Mutating a nanobody against a Zixibacteria acylphosphatase

The target is an acylphosphatase from an unclassified member of the candidate division Zixibacteria. Its site combines helix residues R21, W22 and W25, strand residues N39, I91 and E92, and nearby loops, including Q16 to G19 and P93.

Target sequence: MAGRKGLHIVVWGVVQGVGFRWFVWRTANRFDLKGYVRNRFDGGVETYAEGDESALQEFLEEIRIGPRSAHISRVDINWVEYNGKYTEFRIEP

Starting nanobody: QVQLQESGGGLVQPGGSLRLSCAASGTSHNFNYAGWYRQAPGKERELVASILVNRPPKYAESVEGRFTISRDNVKNTLYLQMNSLKPEDTAMYYCRDEIDESWGQGTQVTVSS

A model of the two together, with the target as the first chain:
Amino acid sequence: MAGRKGLHIVVWGVVQGVGFRWFVWRTANRFDLKGYVRNRFDGGVETYAEGDESALQEFLEEIRIGPRSAHISRVDINWVEYNGKYTEFRIEP
Amino acid sequence: QVQLQESGGGLVQPGGSLRLSCAASGTSHNFNYAGWYRQAPGKERELVASILVNRPPKYAESVEGRFTISRDNVKNTLYLQMNSLKPEDTAMYYCRDEIDESWGQGTQVTVSS
């Protein structure tokens, strides 16, 4: 599939308990991306998304903004090869 | 964060039923992503059931077919209908709003003969 990539993002700051996972889940679905989002034990929020590269770029820009209550202090971004194992975008409790 | 209060727990015989309620206080509240958890003495808190808007509810294997999660957005209430209760369902039950990650105070469910 030409143009398909994977995107792994971790954000830190005031990012848990502020609706960040919900924000990521809605955003990924809007761009028809597959993958997951979860809280990390170190206080970060981790997401992997895969799909069309231009949709992933838009997704990344939305993640940099985050939900209204969040304060993002660091964003780690890693572009990777398309995985292809996800049939939906999952959100973990 | 939203304030949550559980109710509906109690003592019940094996095979019985209980309906738990989780009321959101203050303002109108939609349970778009929320769940019920339980914690038995000496055990870790575990997810029992979750609701996510526009998706089927999810259940722990140990309760599937016996428990039903639902919501009433007019009453700002999340429910857990528990049928065919077993002694291993004995626990403190908590609701959680998964968006802001707030917890209720808990309601005790005790299943014994």
């Amino acid at each position: 599939m030409a143009g398909r990539k994977g995107l792994h993002i971790v954000v830190w700051g005031v990012v848990q308990g502020v609706g960040f996972r919900w924000f990521v889940w809605r955003t990924a679905n809007r761009f028809d991306l597959k993958g997951y989002v979860r809280n990390r034990f170190d206080g970060g929020v981790e997401t992997y998304a895969e799909g069309d590269e231009s949709a992933l770029q838009e997704f990344l820009e939305e993640i940099r903004i985050g939900p209204r209550s969040a304060h993002i202090s660091r964003v780690d971004i890693n572009w990777v090869e398309y995985n292809g194992k996800y049939t939906e975008f999952r959100i973990e409790p | 964060q939203v304030q949550l209060q559980e109710s509906g727990g109690g003592l019940v015989q094996p095979g019985g039923s209980l309906r738990l309620s989780c009321a959101a206080s203050g303002t109108s509240h939609n349970f778009n992503y929320a769940g019920w958890y339980r914690q038995a003495p000496g055990k870790e808190r575990e997810l029992v059931a979750s609701i996510l808007v526009n998706r089927p509810p999810k259940y722990a294997e140990s309760v599937e077919g016996r428990f039903t999660i639902s919501r009433d957005n007019v009453k700002n209430t999340l429910y857990l209908q528990m049928n065919s209760l077993k002694p291993e369902d004995t626990a403190m039950y908590y609701c959680r709003d998964e968006i802001d990650e707030s917890w209720g105070q808990g309601t005790q469910v005790t299943v014994s003969s």

All structures and binding effects here are computed rather than measured, and may be mistaken. Numbering is sequential along each chain, without an antibody scheme. Mutations are always in the nanobody, and each mutant is built on and compared with the current lead, initially the starting design.

1. L52F+V53G+E98T alters CDR2 and CDR3. L52 packs against target W22, W25 and I91, V53 touches W22, and E98 meets P93 and holds R21 by a salt bridge and a backbone hydrogen bond. Together the mutations produce a large loss in predicted binding and are dropped. No reliable pose emerges, and the three effects cannot be separated.

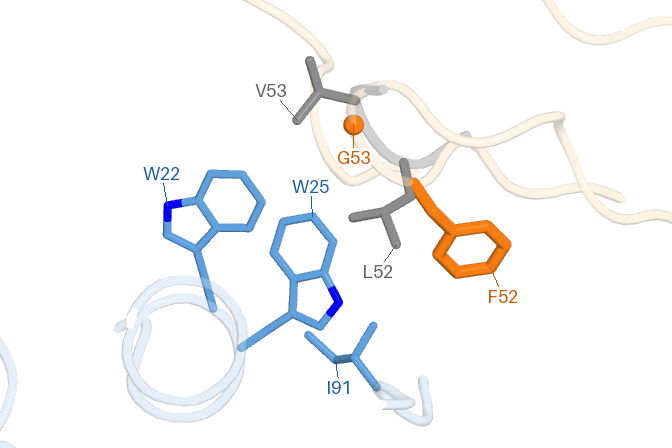
L52F and V53G overlaid on the lead's pose by target W22, W25 and I91, with old side chains gray, new ones orange and target residues blue. These views use one predicted model apiece and draw its polar contacts as dashes; only those that persist from model to model count as bonds in the text.

2. Y33E replaces a CDR1 ring resting on target W22 and I91. One would expect this mutant to bind far more weakly, so the lead stands. Its placement is uncertain, probably because a charged carboxylate is a poor partner for these nonpolar side chains.

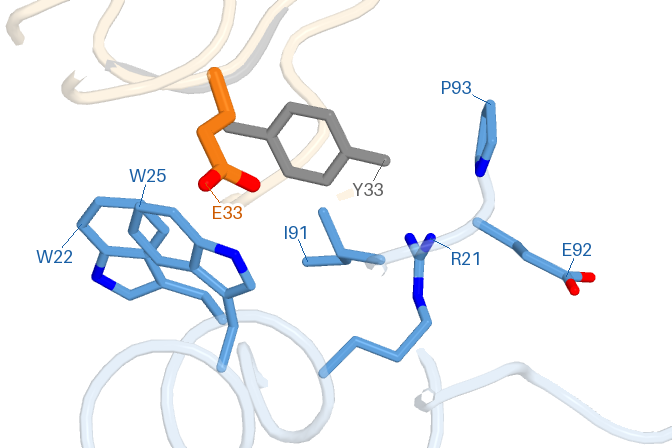
Y33E overlaid on the lead's pose, near target W22 and I91.

3. N32H+Y33W+R55M changes residues that contact target W22 (N32), W22 and I91 (Y33), and W25 (R55). The computed verdict is beneficial, and this becomes the current lead. H32 stays on W22, while W33 extends its reach to R21, E92 and P93. M55 only grazes W25 and E88, and the nanobody's E98 loses its salt bridge to R21. The broader indole ring plausibly helps, though this mutant alone cannot assign credit.

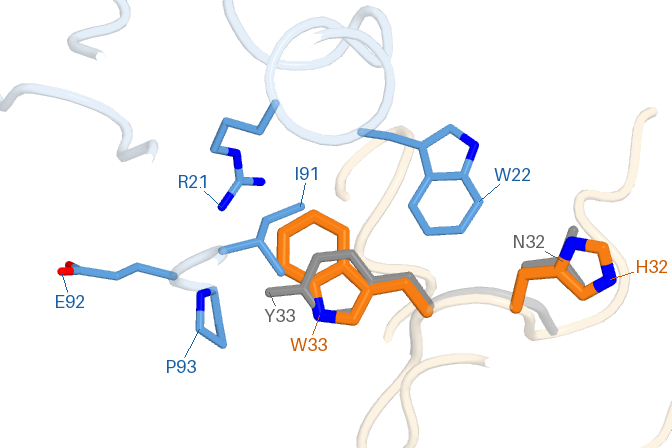
Y33W and N32H with target R21, W22, I91, E92 and P93.

4. L52F+D100N+E101D enlarges the leucine on target W22, W25 and I91 and alters two CDR3 acids. D100 merely brushes G17, whereas E101 forms a salt bridge with R21 and hydrogen bonds with N39 and the G17 backbone. The prediction is severe impairment, with no dependable pose. Aspartate may be too short for that network, or phenylalanine too bulky.

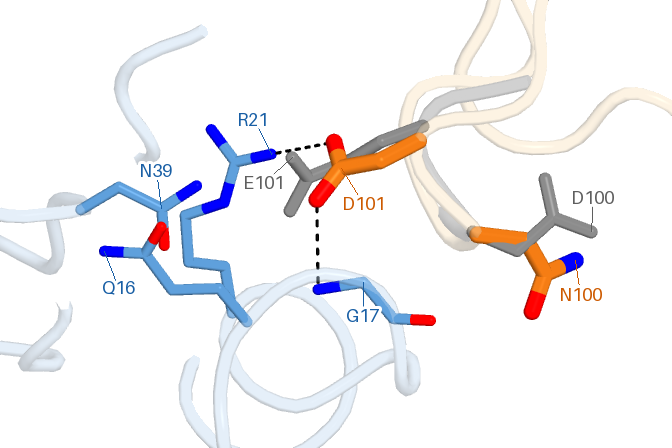
E101D and D100N with target Q16, G17, R21 and N39.

5. W33Y+M55R+E98D restores two starting residues and shortens E98. W33 covers target R21, W22 and I91 to P93, M55 skims W25 and E88, and E98 contacts P93 and R21. In the model, the change seems to hurt badly. The binding mode becomes unclear, perhaps because smaller side chains at 33 and 98 leave the patch around P93 less covered.

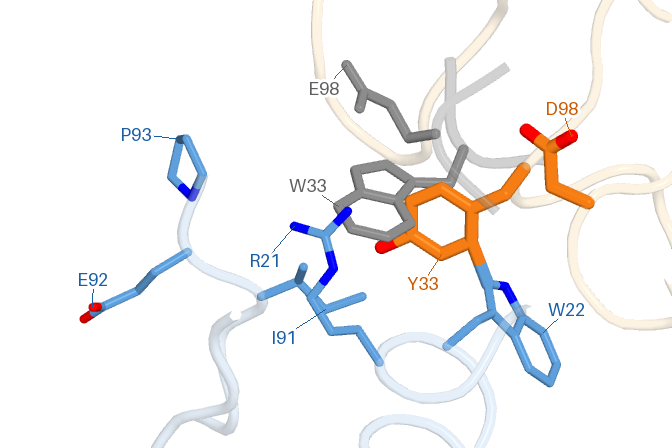
W33Y and E98D with target R21, W22, I91, E92 and P93.

6. L52A trims the side chain lying against target W22, W25 and I91. Introduced into the current lead, it causes a steep predicted loss in binding. No convincing complex forms, suggesting that a methyl group cannot fill the space beside the two tryptophans.

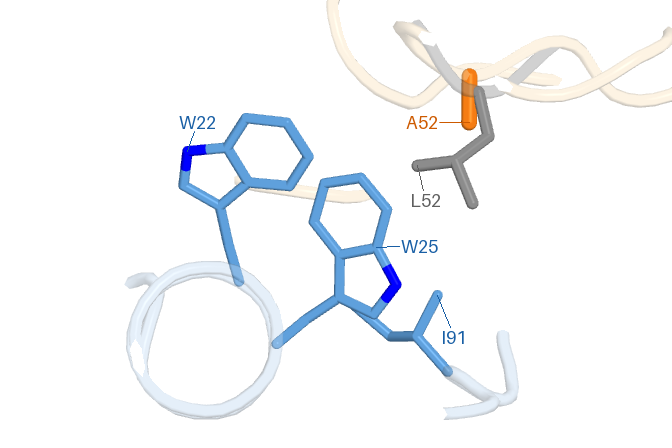
L52A overlaid on the lead's pose, near target W22, W25 and I91.

7. W33M+E98S+D100Q replaces the ring spanning target W22 to P93, the glutamate beside R21 and P93, and the aspartate near G17. The mutant is expected to bind much less tightly and has no trustworthy pose. Flexible methionine may be a poor substitute for a flat ring, although the other mutations could contribute.

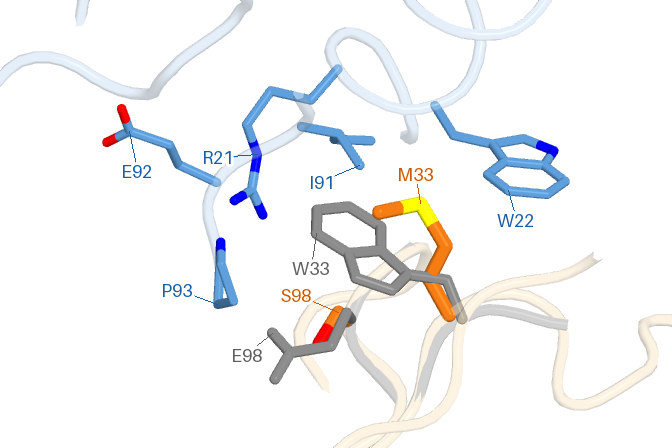
W33M and E98S overlaid on the lead's pose, near target R21, W22 and P93.

8. H32K+L52V+E98F affects all three CDRs: H32 touches target W22, L52 touches W22, W25 and I91, and E98 touches R21 and P93. The predicted verdict is strongly detrimental. With no settled pose, the cause is open: lysine removes a ring, valine shrinks a nonpolar contact, and phenylalanine removes a negative charge near R21.

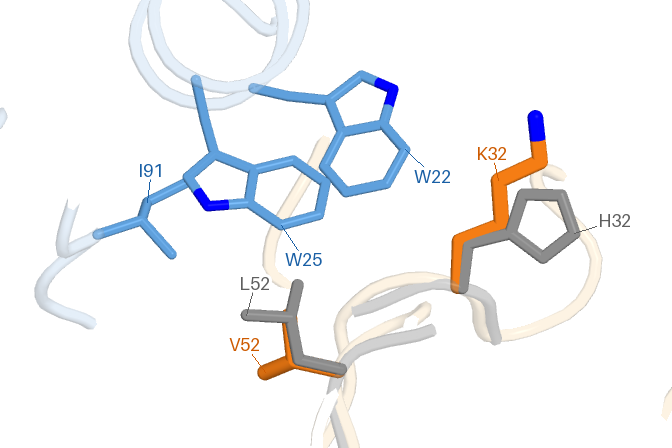
L52V and H32K overlaid on the lead's pose, near target W22, W25 and I91.

9. H32T+W33M+E101Y replaces both CDR1 rings on target W22 and the acid linking G17, R21 and N39. If these are introduced, binding is predicted to be greatly impaired. The model finds no firm placement, plausibly because aromatic packing and a salt bridge disappear together.

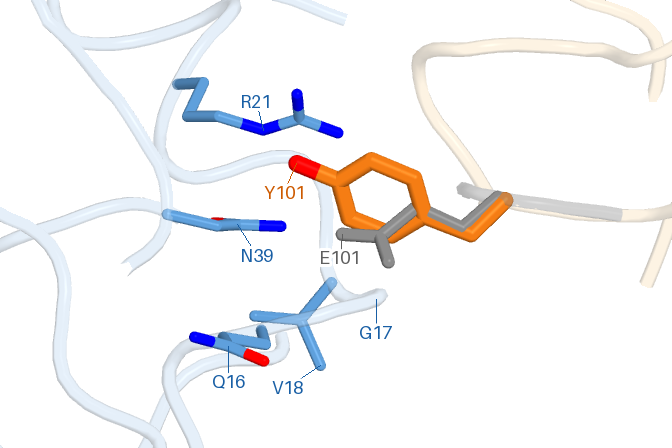
E101Y overlaid on the lead's pose, near target G17, R21 and N39.

10. E98S+D100E+E101P rewrites the acidic stretch of CDR3, which faces target G17, R21, N39 and P93. This seems to hurt predicted binding greatly. The nanobody adopts a different pose: S98 hydrogen bonds to the target's G13 backbone and touches G43, P101 rests on W12, and E100 has no stable partner. Losing both glutamates beside R21 may release the loop, and the new contacts evidently do not compensate.

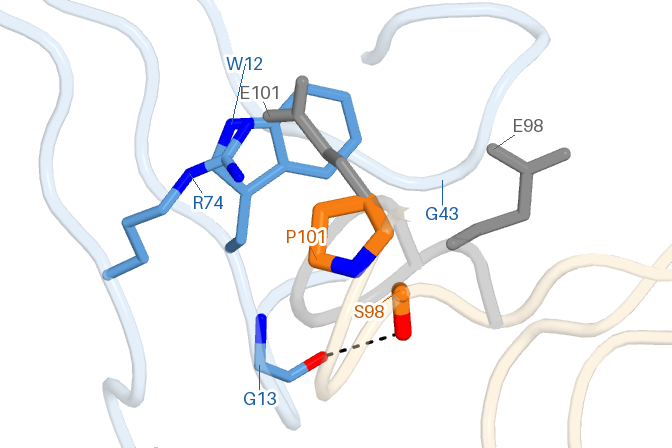
E101P and E98S with target W12, G13, G43 and R74, the earlier nanobody overlaid on the mutant's pose.

11. E98V changes only the residue that packs against target P93 and makes a backbone hydrogen bond with R21. It produces a large drop in computed binding and leaves the pose unresolved. Although E98 has no salt bridge in this lead, its length or its charge near R21 may still matter.

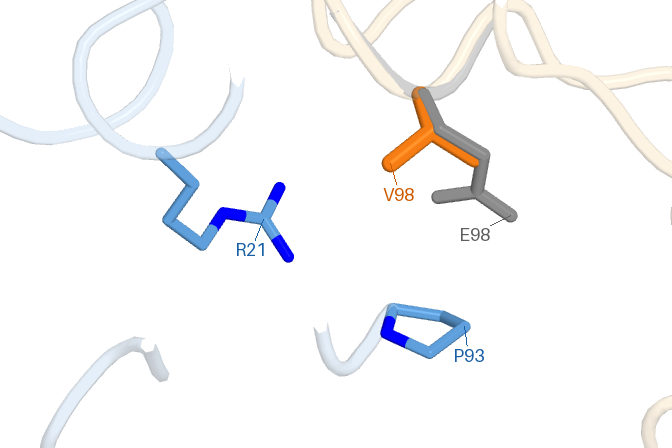
E98V overlaid on the lead's pose, near target R21 and P93.

12. L52Y puts a phenol ring where leucine meets target W22, W25 and I91. One would expect far weaker binding from this mutant, which cannot be placed with confidence. Since alanine also fares poorly, the position seems to need an intermediate size.

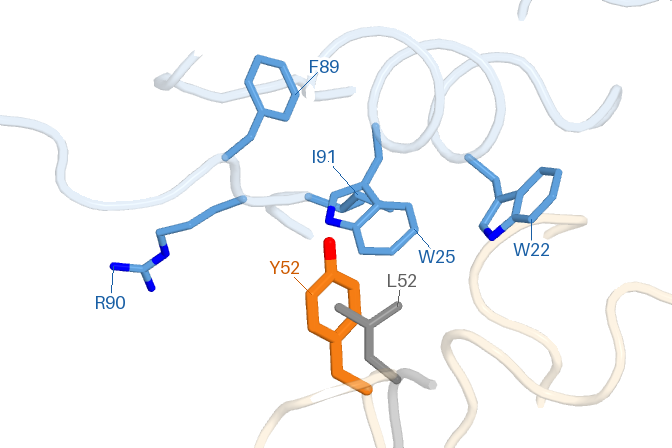
L52Y with target W22, W25, F89, R90 and I91.

13. V53P alters a CDR2 valine that touches target W22 and W25 in the current lead. The computed verdict is highly detrimental, with no clear pose. Proline is also nonpolar, but it restricts the backbone and lacks an amide hydrogen, so it may distort the loop.

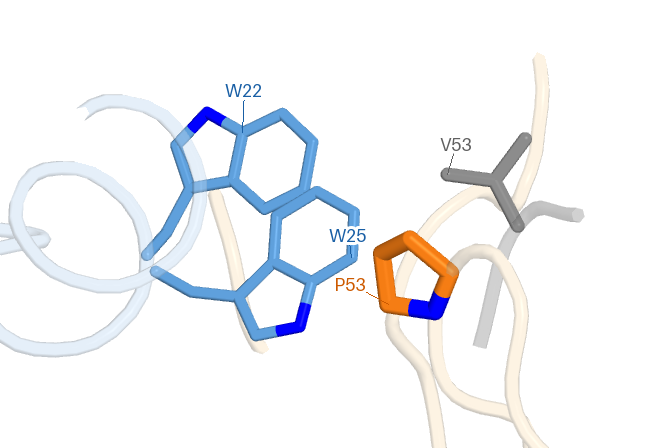
V53P with target W22 and W25.

14. L52I+I99F+D100S reshapes the leucine on target W22, W25 and I91, removes the acid near G17, and enlarges I99, which packs against W22 and pairs its backbone with G19. The forecast for binding is marked impairment. No reliable geometry is available, so the contacts cannot tell us which mutation is responsible.

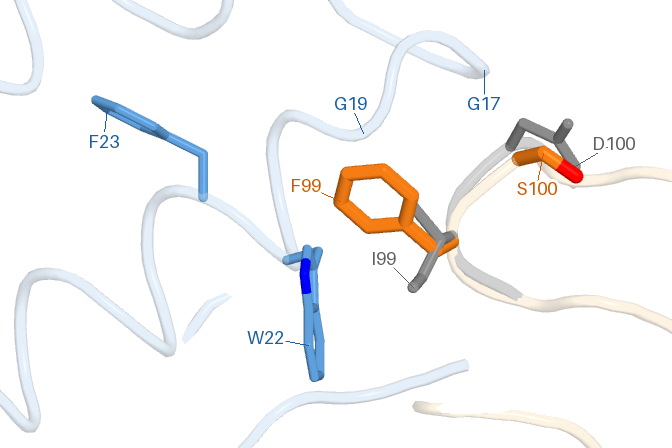
I99F and D100S overlaid on the lead's pose, near target G17, G19, W22 and F23.

15. M55Q+R96Y+I99F changes the light contact with target W25 and E88, an arginine close to the like-charged R21, and the isoleucine by G19 and W22. The combination seems to hurt considerably in the prediction and yields no credible pose. Any relief of charge repulsion is outweighed. I99F, shared with the previous mutant, may crowd W22, but it is not tested alone.

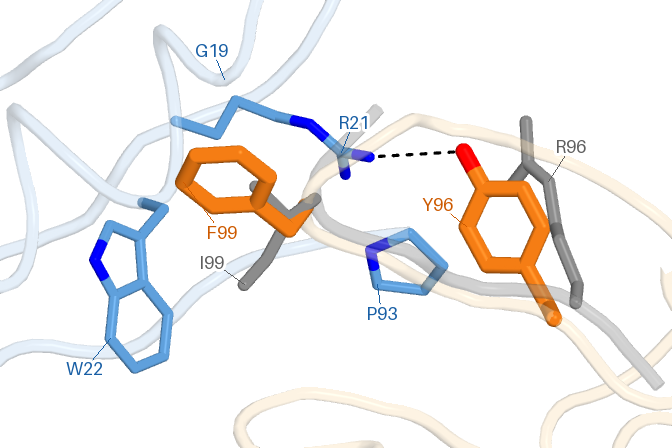
I99F and R96Y with target G19, R21, W22 and P93.

16. W33Y reverts just the tryptophan that covers target R21, W22, I91, E92 and P93. In the current lead, it produces a large predicted loss, and the pose becomes uncertain. This isolates position 33 and suggests that the larger ring is an important part of the gain in mutant 3.

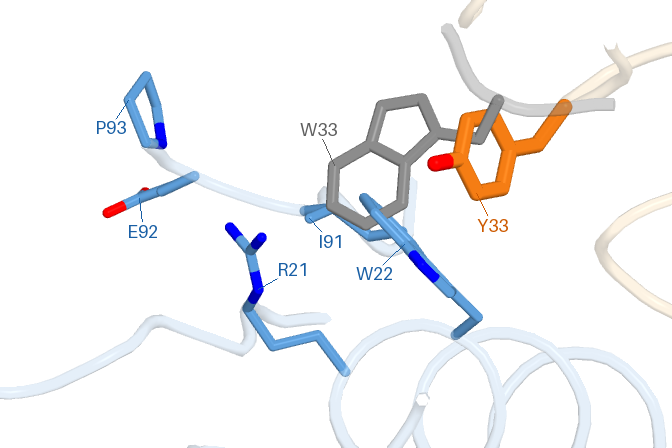
W33Y with target R21, W22, I91, E92 and P93.

17. E98G removes the side chain beside target R21 and P93. The mutant is expected to bind much more weakly and lacks a well-defined pose. Lost packing and a looser loop are possible causes, and the result for valine suggests that simply having a side chain is not enough.

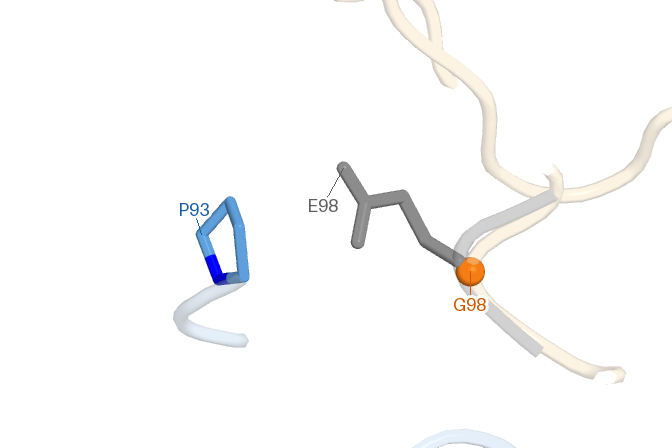
E98G overlaid on the lead's pose, near target P93.

18. L52I, now alone, moves the branch point of the side chain on target W22, W25 and I91. The predicted verdict is beneficial, and it becomes the current lead. I52 keeps both tryptophans but gives up I91, while the nanobody's M55 now packs against W25. The same volume in a different shape may seat CDR2 better. The loss in mutant 14 therefore probably involves I99F, D100S or both.

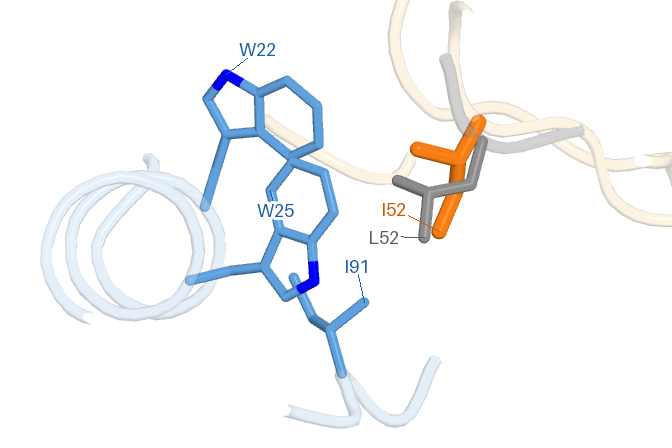
L52I with target W22, W25 and I91.

The best design carries N32H+Y33W+L52I+R55M. It has a confidently modelled interface and is predicted to bind far better than the starting nanobody.

Final sequence: QVQLQESGGGLVQPGGSLRLSCAASGTSHNFHWAGWYRQAPGKERELVASIIVNMPPKYAESVEGRFTISRDNVKNTLYLQMNSLKPEDTAMYYCRDEIDESWGQGTQVTVSS

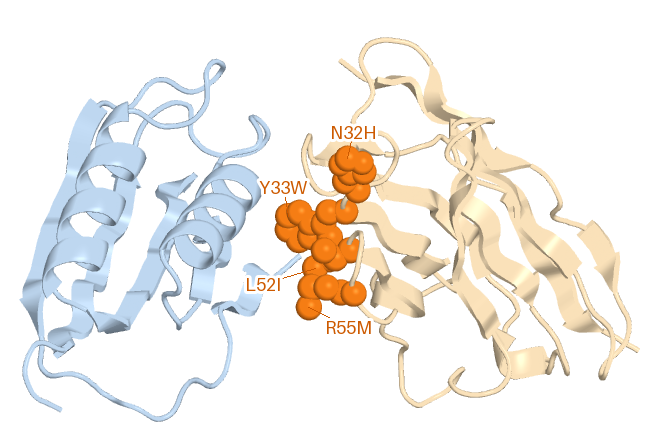
The final complex, with the target pale blue, the nanobody pale orange and side chains that differ from the start as orange spheres.

The predictions favor a binder that surrounds the target's W22 and W25 with closely fitted nonpolar side chains. They prefer tryptophan at nanobody position 33, reaching from R21 and W22 to P93, and isoleucine at 52, with valine retained at 53. H32 and M55 add packing, though their separate contributions are untested.

In CDR3, they favor keeping E98 beside target R21 and P93, I99 against G19 and W22, and E101 linking G17, R21 and N39. The case for I99 and E101 rests on contacts and combined mutations only. The changes to avoid, by these predictions, are an acid or a smaller ring at 33, a tiny or aromatic residue at 52, proline at 53, and replacing the glutamates that face R21.